Reading a minibinder interface on a sperm whale protein

The target is the Rap1 GTPase-GDP dissociation stimulator 1-like protein, isoform X1, of the sperm whale Physeter macrocephalus, or possibly one domain of it.

Target sequence: MLSAGVTEAVLKFLKSEMPPVQFKLLGTLRMLIDAQAEAAEQLGTNVKLVERLVEWCEAKDHAGVMGESNRLLSALIRHSKSKVSPGGNRSFIYEID

Starting binder, a 65-residue minibinder: PLSPRFRRLLRLAREIARSTPVRSDDDRDRVARRLRREAAGRGDAISVPIAYTLVFVALQSDDFL

Predicted complex (target, then binder):
Amino acid sequence: MLSAGVTEAVLKFLKSEMPPVQFKLLGTLRMLIDAQAEAAEQLGTNVKLVERLVEWCEAKDHAGVMGESNRLLSALIRHSKSKVSPGGNRSFIYEID
Amino acid sequence: PLSPRFRRLLRLAREIARSTPVRSDDDRDRVARRLRREAAGRGDAISVPIAYTLVFVALQSDDFL
């Protein structure tokens, strides 16, 4: 589980318009997901983070940020694979263990 | 607050996902493909990874929009 301090730092850096900061944040988030599977669920449920990632995926003026954003989105999806539950599918994005 | 475009896409993803229970990767692919088609019909061509992500987020909660 991500600490409150890590989450606050992520939200702060999401506002940056400087590609080197964006690139470093994206790489850091991928490393967190690789180290802690539950981080993928926490990050993927942060709608502001996802909105910002979508914006960066469409930022044609910086291929490095675009590429890393796409890799991060793909990692979030892989770590949040659905599980078929007895009554439905609303929990498929919560693969945390 | 979320952008109007992002809210519109998430609402669309949620409506498609509610009419199509997602129990497998095939179901998710079907919902994401329909989302791309319907968004494109409204003038918003989104990539495959973006469509999957929107479906992923839309299935987490009913109250984010």
């Amino acid at each position: 589980m991500l600490s409150a301090g890590v989450t606050e730092a992520v939200l702060k850096f999401l506002k940056s318009e400087m590609p080197p900061v964006q690139f470093k944040l994206l790489g850091t988030l991928r490393m967190l997901i690789d180290a802690q599977a539950e981080a993928a669920e926490q990050l993927g449920t942060n709608v502001k983070l996802v909105e910002r990632l979508v914006e960066w995926c469409e930022a044609k003026d910086h291929a490095g940020v675009m590429g890393e954003s796409n890799r991060l989105l793909s990692a979030l999806i892989r770590h949040s694979k659905s599980k078929v539950s007895p009554g439905g599918n609303r929990s498929f994005i919560y693969e945390i263990d | 607050p979320l952008s109007p475009r992002f809210r519109r896409l998430l609402r669309l993803a949620r409506e498609i996902a509610r009419s199509t229970p997602v129990r497998s990767d095939d179901d998710r692919d079907r919902v994401a493909r329909r989302l791309r088609r319907e968004a494109a019909g409204r003038g918003d061509a989104i990539s495959v990874p973006i469509a999957y992500t929107l479906v992923f987020v839309a299935l987490q909660s009913d109250d984010f929009l």

The site is almost entirely helical and spans two stretches of the target, A40 to E58 and L73 to V84, where greasy side chains lie among glutamates and lysines. Every structure and every effect of a sequence change here is inferred by computation, not measured. Each mutant is compared with the reference, the best design so far, which to begin with is the starting binder.

Binder P1 hydrogen-bonds through its backbone to target K48, I50 in the binder's third helix rests on target V54 and E58, and binder L59 has no steady contact. Should we worry about P1→L + I50→P + L59→V? Yes, binding is predicted to worsen sharply, and no reliable pose emerges. Proline may disturb the helix, but three simultaneous substitutions leave the blame uncertain.

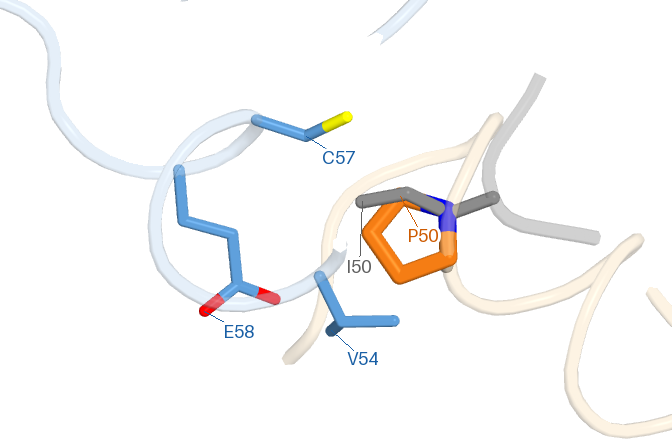
I50→P beside target V54, C57 and E58, with the old side chain gray, the new one orange and target residues blue. Only one of the repeated predictions is pictured each time, with dashes for its possible hydrogen bonds; the discussion ignores those that don't recur across predictions.

Binder F56, also in the third helix, lies against target G44 and S80. With F56→Y, would the modelled binder hold on more firmly? No, about as firmly as before. The pose shifts, but tyrosine keeps both contacts, so the added hydroxyl seems to be tolerated without earning anything.

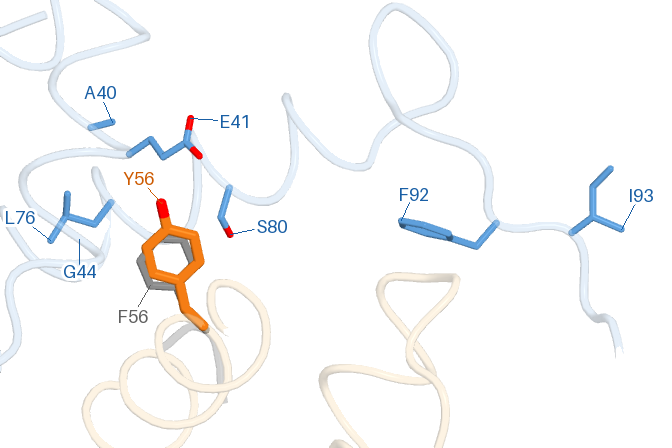
F56→Y among target residues including G44, L76 and S80.

In the binder's first helix, F6 nestles against target V47, V50 and E51. What does F6→Q do to predicted binding? It weakens it greatly, leaving no dependable pose. This substitution comes alone, so the lesson is cleaner: the two valines probably need a hydrophobic partner, and a polar amide is a poor replacement for the ring.

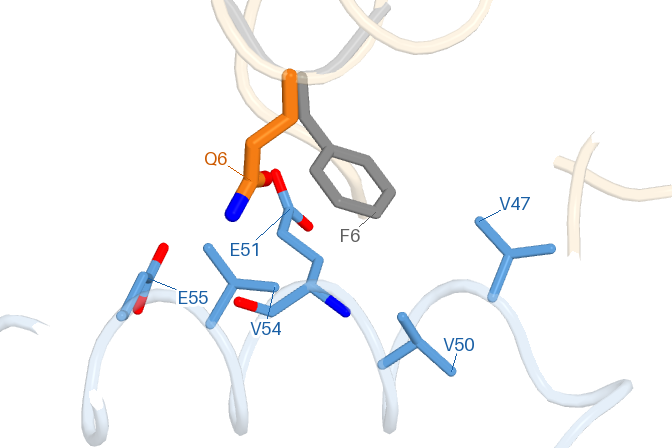
F6→Q, overlaid on the earlier pose, near target V47, V50 and E51.

Binder S3 hydrogen-bonds to target E51 through both backbone and side chain, while binder I50 covers target V54 and E58. In which direction does S3→N + I50→S push predicted binding? Steeply downward, with no convincing placement on the target. Serine would leave V54 poorly covered, though asparagine could also upset the bonds to E51.

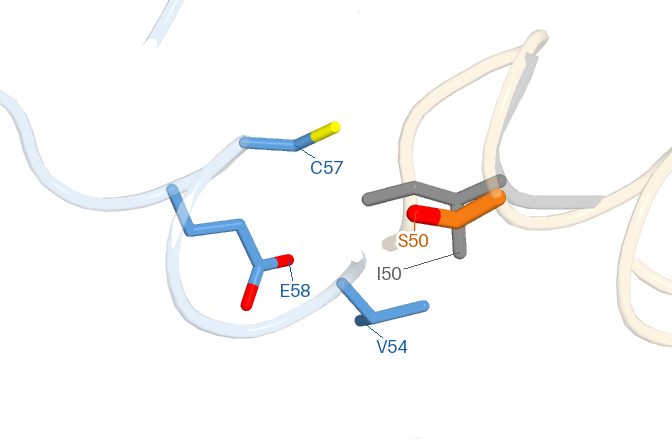
I50→S, overlaid on the earlier pose, near target V54, C57 and E58.

Binder P21, in a loop, and A58, in the third helix, have no lasting contact with the target, unlike I50. If you tried P21→S + I50→T + A58→G, what would you anticipate? The prediction is a large decline, again without a settled pose. Threonine is branched like isoleucine but smaller and more polar, and glycine may loosen the helix, so either could contribute.

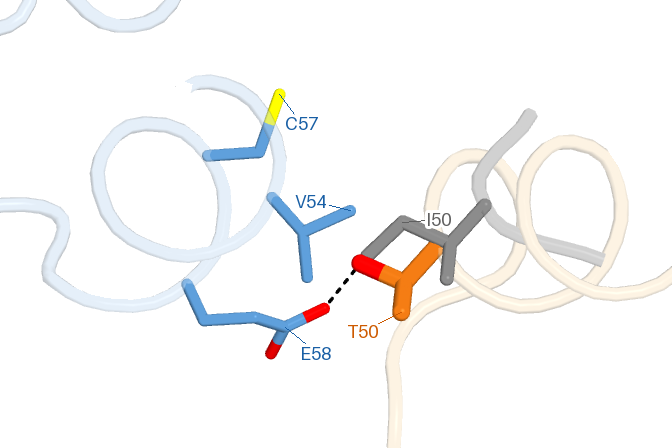
I50→T beside target V54, C57 and E58.

Binder R5 forms a salt bridge with target E58, and binder V57 leans on target V50. Is R5→K + V57→I cause for concern? Yes, predicted binding falls heavily and the pose becomes uncertain. Both substitutions preserve chemical class, which suggests that arginine's reach or valine's compact size matters, but we cannot tell which.

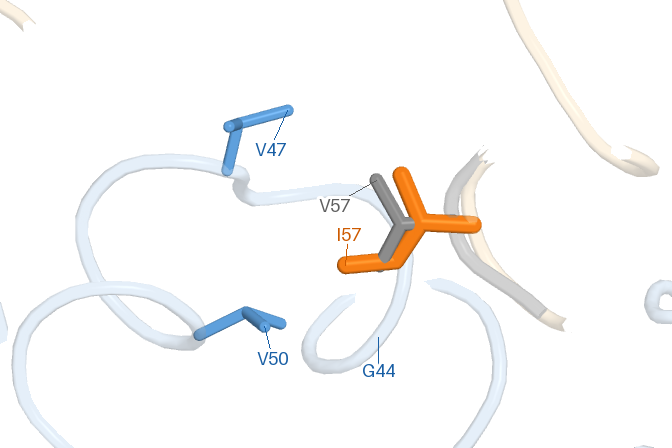
V57→I, overlaid on the earlier pose, near target G44, V47 and V50.

Binder L2 touches target V47 and E51, F56 touches target G44 and S80, and Q60 touches target T45. Would L2→Y + F56→R + Q60→H give a firmer hold? Yes, a far firmer one is predicted, and this mutant becomes the reference. Y2 adds target K48 to its contacts, R56 keeps the old packing and hydrogen-bonds to the backbone of target L76, and H60 stays on T45.

The pose also moves. Binder S3 gives up its side-chain bond to E51, but the second helix engages, with binder D25 and D29 meeting target K81 and binder R28 bonding to target S80. The gain may come from this broader interface, and no single substitution can claim it.

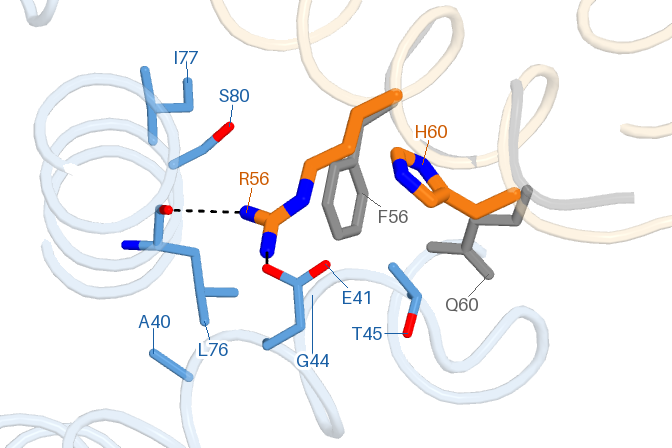
F56→R + Q60→H, with the old binder overlaid on the new pose, near target G44, T45, L76 and S80.

In the reference, binder Y52 lies on target I77 and K81, and binder S61 grazes target V47. How does Y52→M + S61→G affect predicted binding? It weakens it. Methionine keeps I77 but loses K81, and the salt bridge from binder D25 to K81 goes too. In the shifted pose, binder D62 makes backbone bonds with target T45 and V47 and binder F64 reaches target Q42, apparently too little compensation.

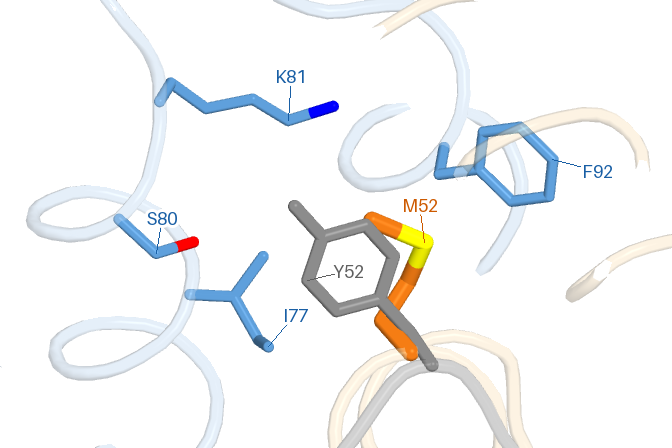
Y52→M near target I77, S80, K81 and F92.

Binder L10, in the first helix, only brushes target V47. Which way does L10→Y move predicted binding? Upward, and Y10 joins the reference. The tyrosine has no steady contact with the target, so the contacts do not explain the gain.

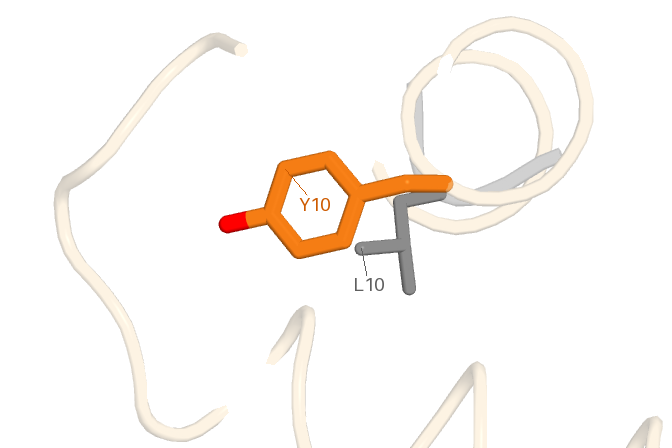
L10→Y, with the old binder overlaid on the new pose and no target residue close enough to draw.

Binder Y2 spreads over target V47, K48 and E51, while binder L54 makes no regular contact. What would you expect from Y2→P + L54→I? Essentially no change is predicted, so the reference stays. Proline only skims E51, and binder I54 skims target V54. Binder T53 leaves target V50, but binder Y10 and V57 now meet V47, perhaps covering for the missing ring.

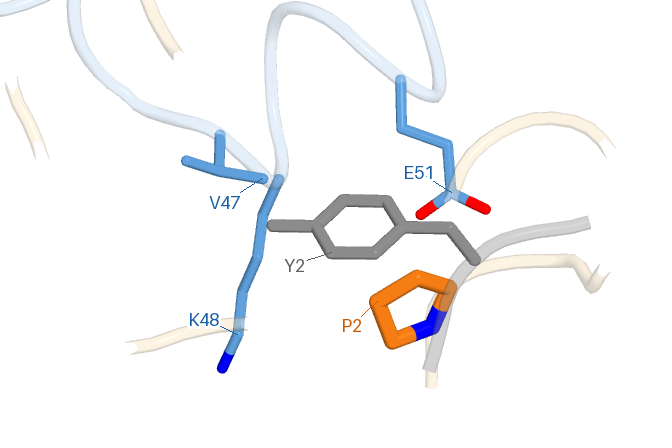
Y2→P beside target V47, K48 and E51.

Binder R56 now has a salt bridge to target E41, besides its contacts with G44, S80 and the L76 backbone, and binder Y2 still covers target V47, K48 and E51. Might Y2→F + R56→Q wreck binding? No, the prediction is about the same, and neither substitution is kept. F2 retains all three contacts, Q56 hydrogen-bonds to target S80, and binder V57 gains target V47 as the pose adjusts. The arginine's charge therefore seems dispensable, at least in this pairing.

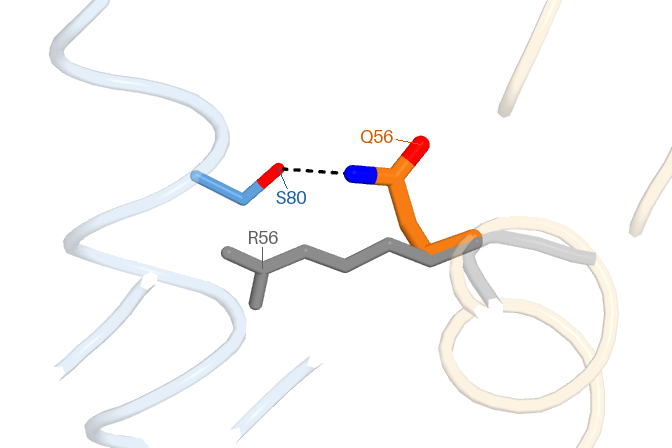
R56→Q, with the old binder overlaid on the new pose, beside target S80.

Binder P1 now hardly reaches target E51, and D25, in the second helix, rests on target K81 and pairs with its charge. Would the binder grip more firmly with P1→S + D25→W? Yes, predicted binding improves, and both enter the reference. S1 makes a backbone hydrogen bond to target K48, and W25 stretches across target I77, S80, K81 and V84. Binder D29 and Y52 also lose K81, so broad packing may outweigh the lost charge pairs, though S1 could share the credit.

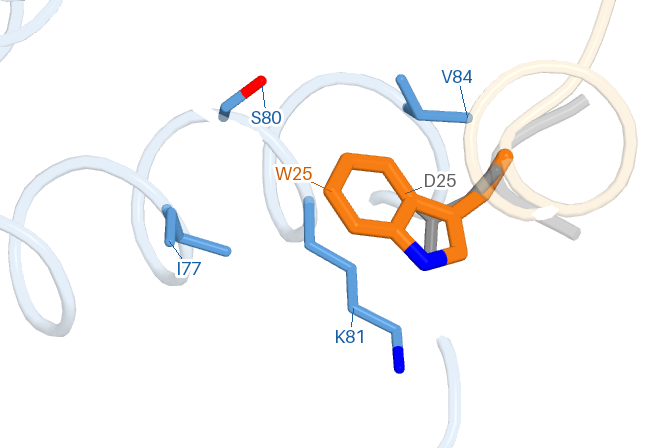
D25→W against target I77, S80, K81 and V84.

Binder Y52 still covers target I77, and the terminal L65 lightly touches target V47. What does Y52→R + L65→W do? It greatly weakens predicted binding, and no trustworthy pose remains. A positive charge beside greasy I77 and near target K81 is a plausible cause, but the bulkier tail cannot be excluded.

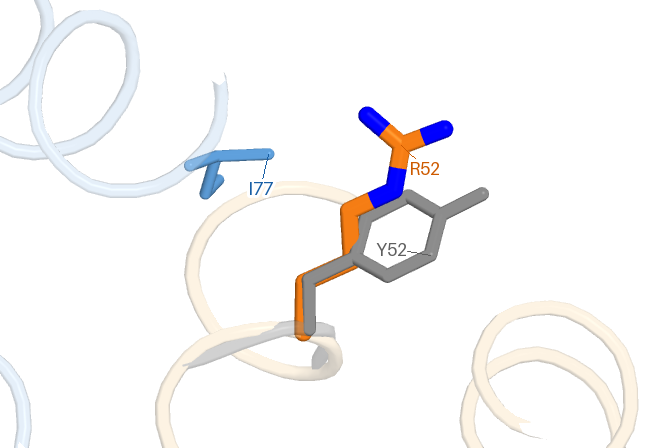
Y52→R, overlaid on the earlier pose, beside target I77.

Binder W25 covers the target patch from I77 to V84, and P49, in the third helix, sits on target L73. Where does W25→D + P49→T send predicted binding? Far downward. Neither new residue holds a steady contact, the pose shifts, and binder S1 loses target K48 while R28 and R56 lose target S80. This mutant alone cannot separate the two substitutions.

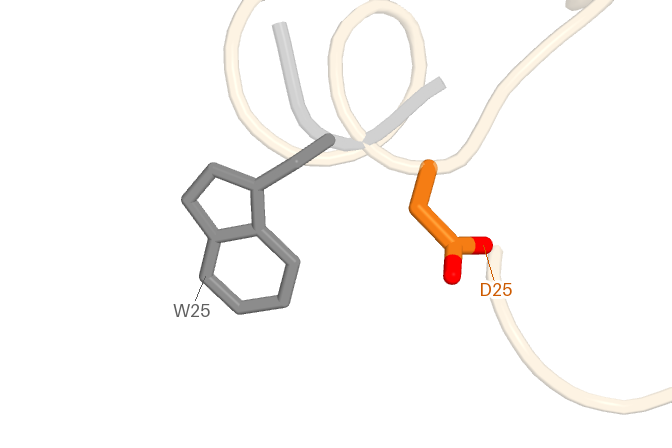
W25→D, with the old binder overlaid on the new pose and no target residue near enough to show.

And if you tried P49→T alone, replacing that proline on target L73 while keeping W25? A large decline is predicted here too. Threonine lets go of L73, as does binder T53, and in the altered pose binder S1 loses target K48 and W25 loses target S80. This substitution is enough to do the damage, perhaps because proline's rigid, nonpolar ring seats the helix against the leucine.

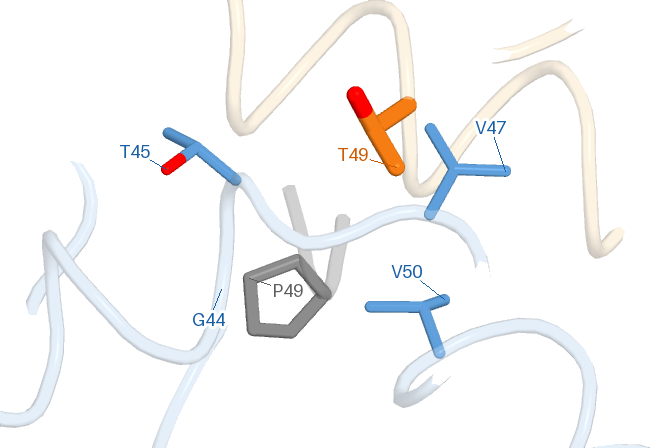
P49→T, with the old binder overlaid on the new pose, near target G44, T45, V47 and V50.

Next door, binder V48 has no steady contact with the target. Need we worry about V48→F? Yes, binding is predicted to worsen. Phenylalanine makes no steady contact either, yet the pose moves: binder W25 loses target I77 and R28 loses target S80, while D29 and Y52 regain target K81. The larger ring may act indirectly, through the binder's own packing.

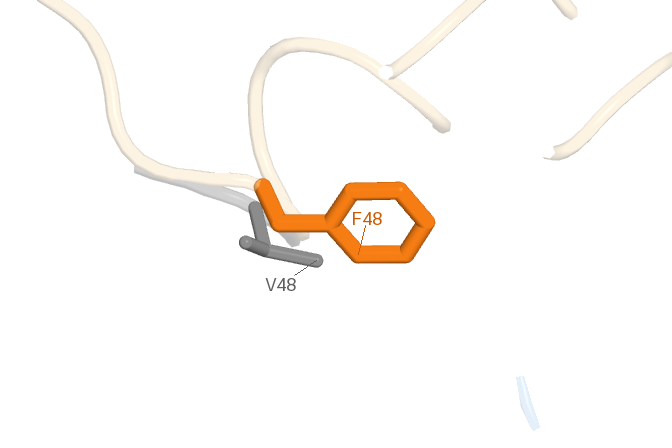
V48→F, with the old binder overlaid on the new pose and no target residue within drawing range.

Binder T53 rests on target V50 and L73, W25 lies over the patch around target K81, and V48 is out of contact. Would W25→D + V48→F + T53→S tighten the predicted hold? No, it is about as firm as before, and the reference stands. S53 only grazes the target, and binder S1 loses target K48 while R28 and R56 lose target S80. However, binder D25 and D29 both form salt bridges with target K81, Y52 returns to it, and R56 bonds to the backbone of target G44. Charge pairing may be a second way to serve this patch, and the cost of V48→F appears to depend on context.

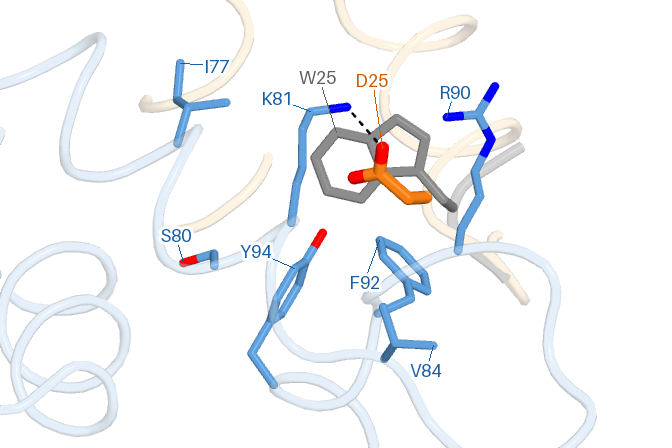
W25→D near target I77, S80, K81 and V84.

Binder Y2 lies on target V47, K48 and E51, binder I50 on target V54 and E58, and binder V57 on target T45 and V50. What effect does Y2→F + I50→F + V57→D have on predicted binding? It weakens it severely, with no credible pose. F2 was tolerated earlier, so suspicion falls on a charge placed against target V50, or on a ring that may be too bulky at binder position 50.

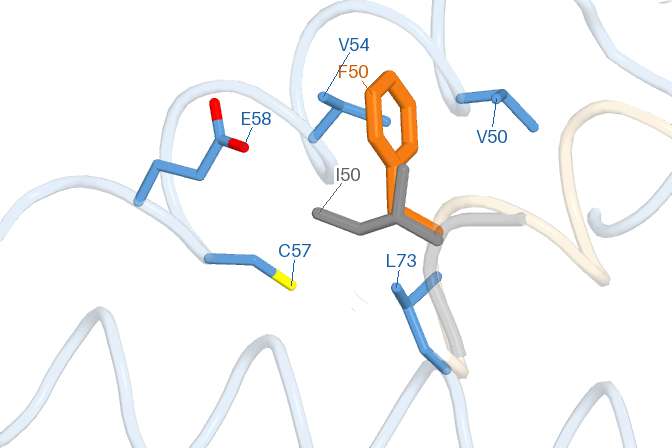
I50→F, overlaid on the earlier pose, near target V50, V54, C57, E58 and L73.

The best design overall carries P1→S + L2→Y + L10→Y + D25→W + F56→R + Q60→H. It is predicted to bind far better than the starting binder, with a confidently modelled interface.

Final binder: SYSPRFRRLYRLAREIARSTPVRSWDDRDRVARRLRREAAGRGDAISVPIAYTLVRVALHSDDFL

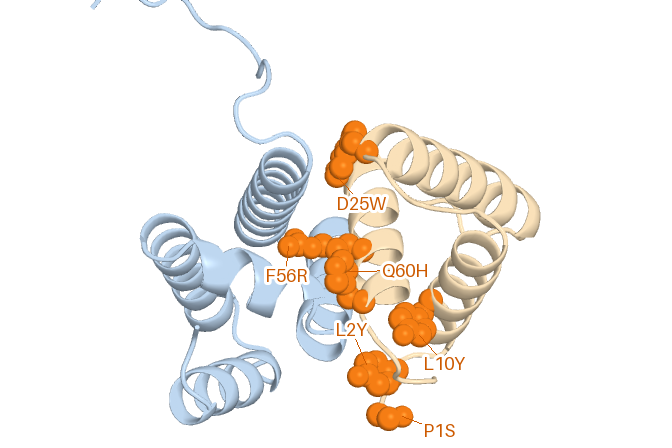
The whole final complex, with the target pale blue, the binder pale orange and side chains that differ from the start as orange spheres.

What, then, does this target want? The predictions favor a closely fitted hydrophobic center, with binder F6 on target V47 and V50 and binder P49 on target L73, the two contacts best supported by single substitutions. They also favor keeping binder I50 on target V54, compact V57 on target V50, aromatic Y52 on target I77 and R5 paired with target E58, although these were only ever changed in company.

Around that center, the predictions allow more choice. Binder position 25 does well with tryptophan across target I77 to V84, though aspartate paired with K81 can match it in one combination. Position 56 does well with a long hydrogen-bonding side chain near target S80, position 2 accepts aromatic rings or even proline, and Y10 helps for reasons the contacts do not reveal. The predictions disfavor polar replacements at binder positions 6, 49, 50 and 57, a positive charge at 52, and extra bulk at 48 on its own.